# Side-chain changes in a minibinder against a Marinobacter IclR family regulator

Target, an IclR family transcriptional regulator from unclassified Marinobacter: MYRLVRALKDLGLLRQPLSRGPVYPGPELLSWGELIREALDNIAHMHLLDMAETLKDSFFLMVPDGFQVLCLDIVDGQNPARSYTRRKGDRIPFGIGQASIAILSFMSEHEQAHILDHNEPAFLRARGITRRRVREAIANCQHLEITCGVEESDPPEFTGLAVPVFGKERKPVAALSCCLRRSRLSDDHYDKLTKALLTSARAISHNLFDSVEPTR

Starting binder, 69 residues: SSSSGELSDEFLKELYEKIINVRELFKEYDKVKKTDDEEEKQKIKPMLLDAFNKMQTEFSIFIDYLNSN

The site is largely helical and nonpolar. Binder helix 1 lies against target L4, L8, L11, W32 and L35. Helix 2 shares part of this surface and extends to target V23, I36, F67 and F209, with charged target residues such as E111 and E169 alongside. All structures and binding effects described here are computed predictions, not measurements.

Each step is compared with the incumbent, the best design up to that point. All changes are in the binder.

## Step 1: K54R/I63V

Were the binder to take on K54R/I63V, predicted binding would be essentially unchanged. In helix 2, arginine preserves the salt bridge to target E169 but leaves K171. The shorter V63 trades target L14 and P25 for V23. The starting design remains the incumbent.

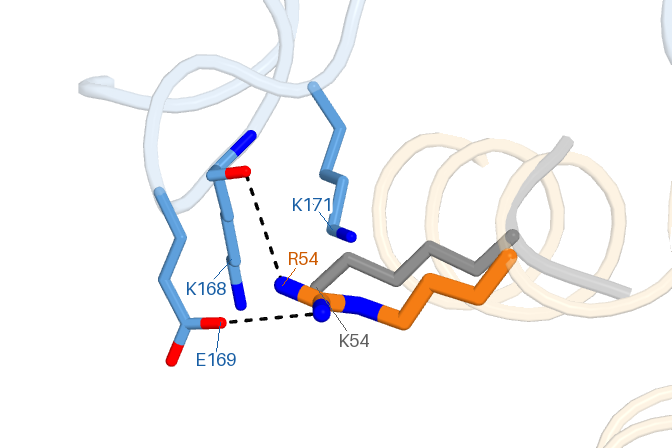
K54R beside target K168, E169 and K171, with the old side chain gray, the new one orange and target residues blue. Only one of the repeated predictions is pictured each time, with dashes for its possible hydrogen bonds; the discussion ignores those that don't recur across predictions.

## Step 2: T57V/N67M

After T57V/N67M, the predicted affinity is far lower. In helix 2, T57 rests against target E111, while N67 touches target P22 and hydrogen-bonds to the V23 backbone. Both replacements remove polar groups, which may be costly, but the variant cannot be placed reliably, so its contacts offer no explanation.

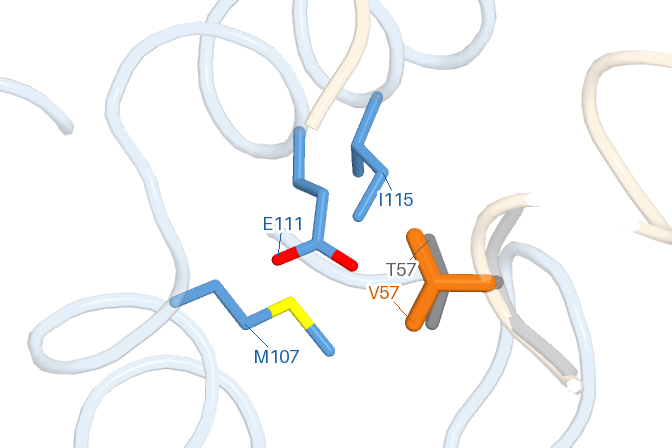
T57V, laid onto the earlier design's pose, with target M107, E111 and I115.

## Step 3: F59N/I63L

The computed effect of F59N/I63L on binding is strongly detrimental. F59 sits among target L8, L13, L14 and L29, whereas asparagine only grazes L29. L63 retains target L14 and P25 and adds V23, and binder N53 loses its hydrogen bond to target P172. A small amide in a leucine-lined pocket is the likeliest problem, although the changes are not separated.

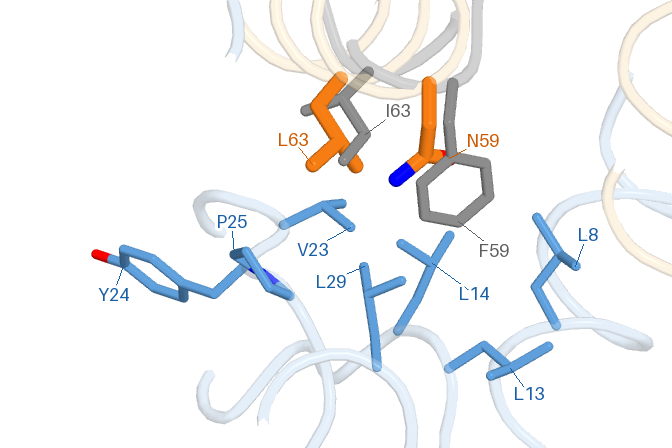
F59N/I63L among target L8, L13, L14, V23, P25 and L29.

## Step 4: F62M/Y65W

F62M/Y65W likely makes the binder neither tighter nor looser than the incumbent. Near the end of helix 2, M62 keeps target L8 and exchanges M1 and L4 for L14, while W65 covers target M1 as tyrosine does. Other nonpolar side chains appear to be acceptable here, but the pair is not kept.

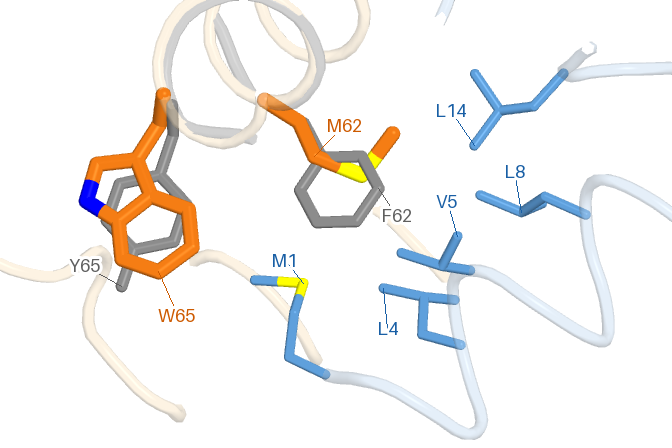
F62M/Y65W with target M1, L4, V5, L8 and L14.

## Step 5: M55V/D64T

Were the binder to adopt M55V/D64T, the expected result would be a loss of binding. M55 leans on target W32, but valine finds no lasting partner. T64 still meets target F67, without the aspartate's charge. Shorter reach at position 55 may contribute, as may placing two β-branched residues in a helix.

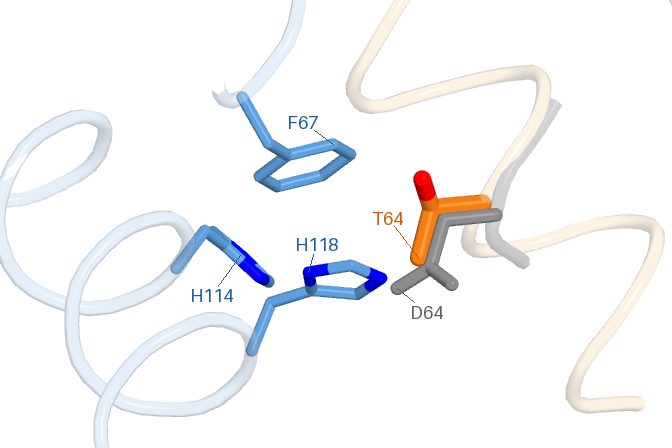
D64T with target F67, H114 and H118.

## Step 6: R23T/M55Y

After R23T/M55Y, the modelled affinity is much lower. R23 in helix 1 and M55 in helix 2 both contact target W32, and R23 also reaches target L11. Shortening one while enlarging the other may spoil the fit around the tryptophan, but no dependable model of the new complex is available to check this.

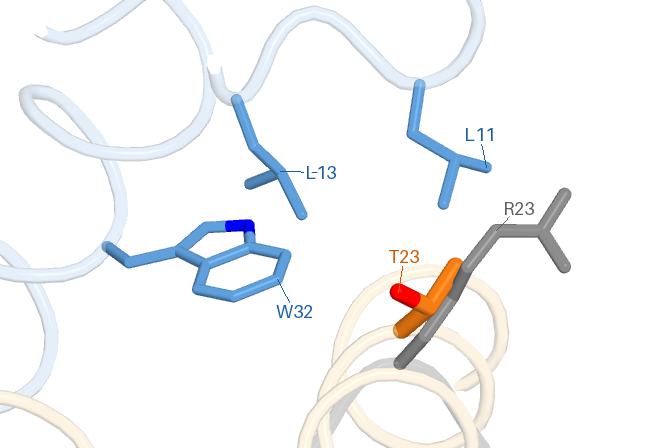
R23T with target L11, L13 and W32.

## Step 7: R23S/I63L

The predicted effect of R23S/I63L on binding is neutral. Serine gives up target L11 but still touches W32, and L63 preserves the packing against target L14 and P25. Arginine therefore seems dispensable at position 23, and the tolerance of L63 adds to the suspicion of F59N in step 3. The incumbent stands.

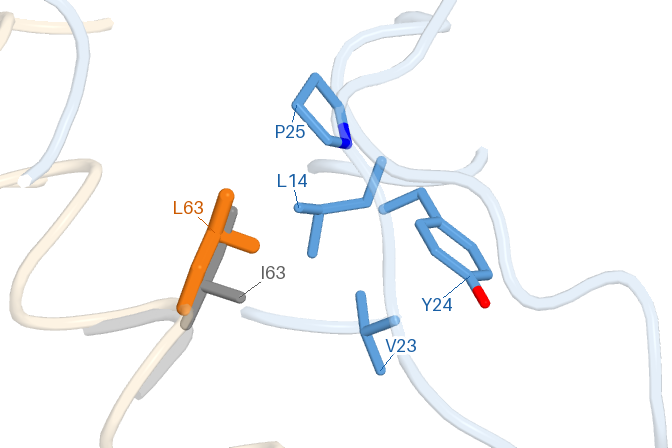
I63L with target L14, V23, Y24 and P25.

## Step 8: S3G/L49D

S3G/L49D is predicted to make a far looser binder. S3, in the N-terminal loop, only brushes target H114, whereas L49 in helix 2 nestles against target I36 and F209. The variant has no trustworthy binding geometry. Burying a carboxylate among nonpolar residues is a plausible cause, though the glycine cannot be excluded.

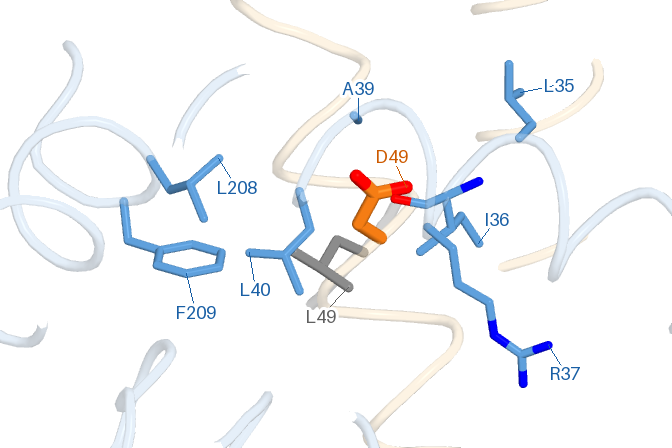
L49D, laid onto the earlier design's pose, with target I36, L40, L208 and F209.

## Step 9: F52Y/N53A

Were the binder to take on F52Y/N53A, predicted binding would improve. In the middle of helix 2, Y52 keeps target W32, G33 and I36 but loses L29. N53 hydrogen-bonds to the backbone of target P172 and contacts V173, while alanine merely skims K171 and V173. These losses do not explain the gain. Alanine's helix preference might help, but neither change is tested alone. The pair is carried forward as the new incumbent.

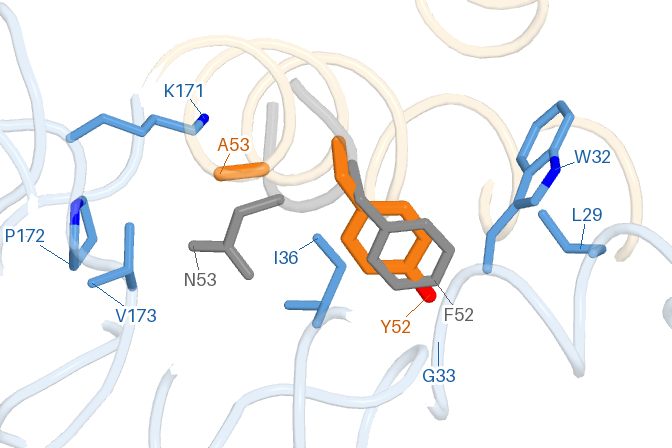
F52Y/N53A with target L29, W32, G33, I36, K171, P172 and V173.

## Step 10: L12V/L66Q

After L12V/L66Q, the computed affinity is about the same. V12 in helix 1 maintains contact with target M1 and L4. Q66, at the end of helix 2, keeps target V5 and V23 but releases M1. Its amide may be tolerated because it can reach solvent. Neither change is retained.

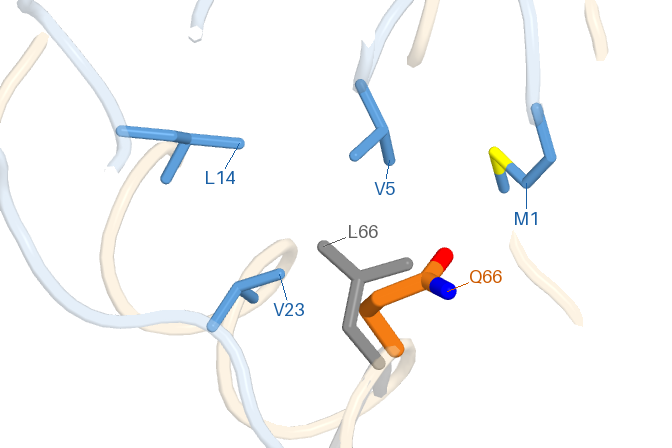
L66Q with target M1, V5, L14 and V23.

## Step 11: Q42K/Q56S

The modelled effect of Q42K/Q56S on binding is neutral. In helix 2, Q42 has no consistent partner, and lysine scarcely reaches target V212. S56 forfeits the glutamine's hydrogen bond to the backbone of target P64, suggesting that this bond adds little net stability. The incumbent is unchanged.

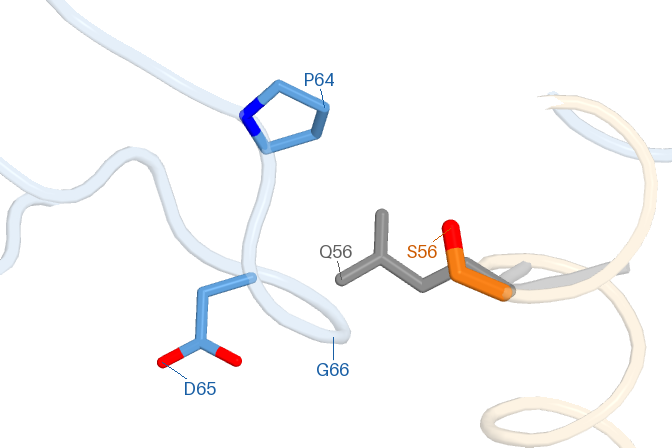
Q56S with target P64, D65 and G66.

## Step 12: S60A/L66V

S60A/L66V is expected to make the binder tighter than the incumbent. A60 lies on target G66 and F67 as serine does, and V66 keeps the leucine's partners, target M1, V5 and V23. Elsewhere, binder F11, Y16 and F62 gain contacts with target H110, L8 and V5, respectively, while binder D64 loses a hydrogen bond to target H114. The smaller side chains may let the helices settle more closely, though their separate contributions are unknown. Both join F52Y/N53A in the incumbent.

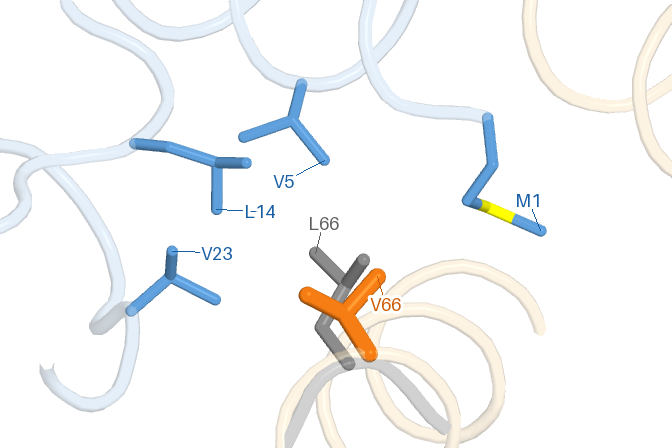
L66V with target M1, V5, L14 and V23.

## Step 13: F26Y/Q42K

Were the binder to acquire F26Y/Q42K, no appreciable change in binding would be expected. In helix 1, Y26 stays on target W32 and L35 and swaps I36 for S31, while K42 makes no persistent contact. The ring seems to do much the same job, and the pair is not adopted.

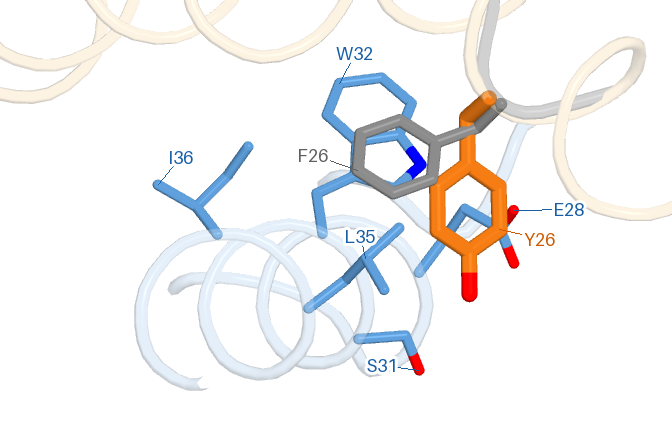
F26Y with target E28, S31, W32, L35 and I36.

## Step 14: F26W/P46Y

After F26W/P46Y, the predicted affinity stays about level. W26 likewise covers target S31, W32 and L35. In helix 2, Y46 reaches target I43, L208 and S211 in place of the proline's partner, F209. Binder F59 loses target L8 and L13, and binder R23 loses target L11, so gains and losses may cancel. The incumbent stays.

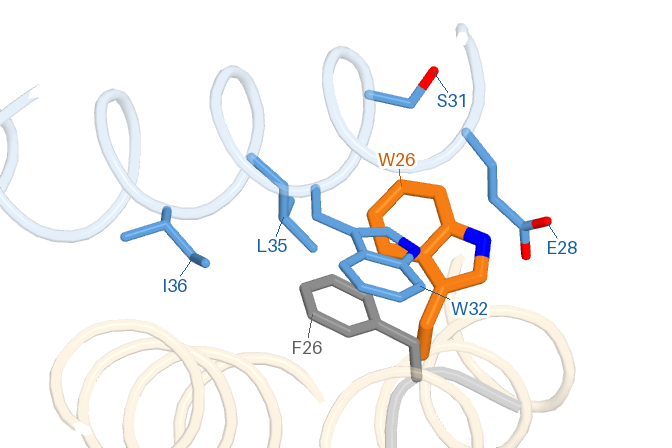
F26W with target E28, S31, W32, L35 and I36.

## Step 15: K54W/F62R

The predicted effect of K54W/F62R on binding is severely detrimental. Tryptophan cannot reproduce the salt bridge from K54 to target E169, and arginine brings charge to where F62 meets target M1, L4, V5 and L8. Either could be responsible, and the variant's placement is too uncertain to assign new contacts.

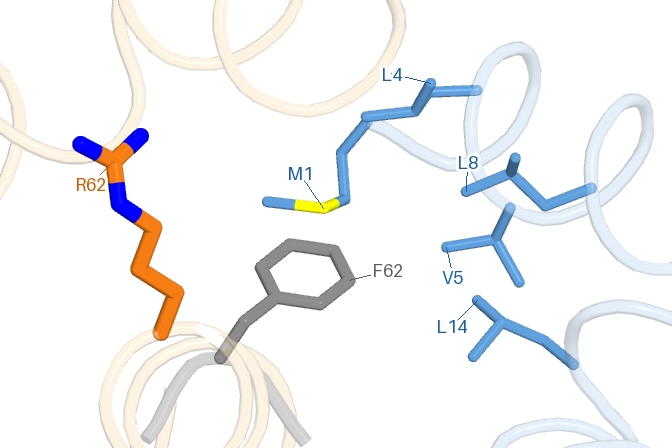
F62R with target M1, L4, V5, L8 and L14.

## Step 16: K54R/E58D

K54R/E58D is predicted to leave the binder neither tighter nor looser. R54 maintains the salt bridge to target E169, and D58 in helix 2, like glutamate, sits near the similarly charged target E111. Conserving both charges probably accounts for the result, and neither change is kept.

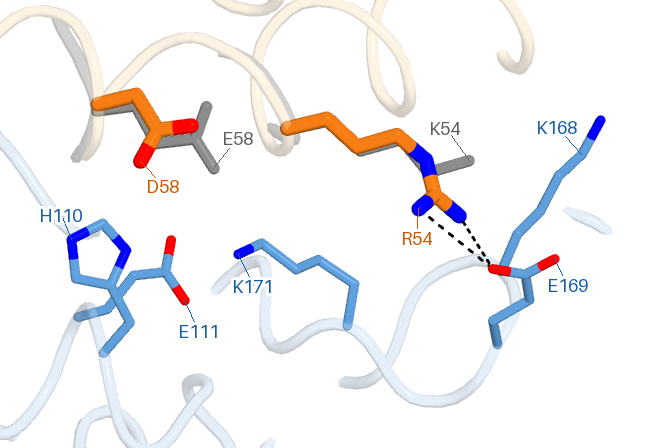
K54R/E58D with target H110, E111, K168, E169 and K171.

## The final design and what the target favors

The best design carries F52Y/N53A/S60A/L66V and is predicted to bind far better than the starting binder.

Final sequence: SSSSGELSDEFLKELYEKIINVRELFKEYDKVKKTDDEEEKQKIKPMLLDAYAKMQTEFAIFIDYVNSN

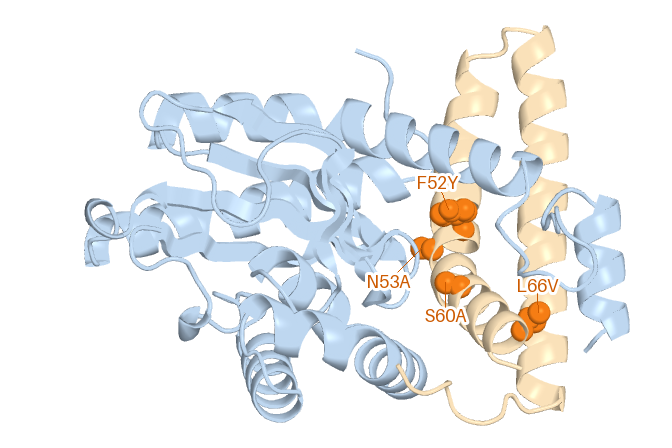
The whole final complex, with the target pale blue, the binder pale orange and the F52Y/N53A/S60A/L66V side chains as orange spheres.

The predictions favor a broad nonpolar binding face. Binder L49 meets target I36 and F209, binder F59 occupies the target's leucine cluster, and binder F62 covers its N-terminal residues, with methionine also tolerated at 62. Around target W32, the favored designs have aromatic rings at binder positions 26 and 52 and methionine at 55. Position 63 accepts isoleucine, leucine or valine, and lysine or arginine at 54 pairs with target E169.

The predicted gains come from Y52 with A53 and from A60 with V66, and they require no added hydrogen bond to the target. The predictions argue against charge at 49 or 62, a small polar residue at 59, and valine or tyrosine at 55. They also caution against removing the positive charge at 54 or the polar groups at 57 and 67. Each of these lessons is inferred from paired changes.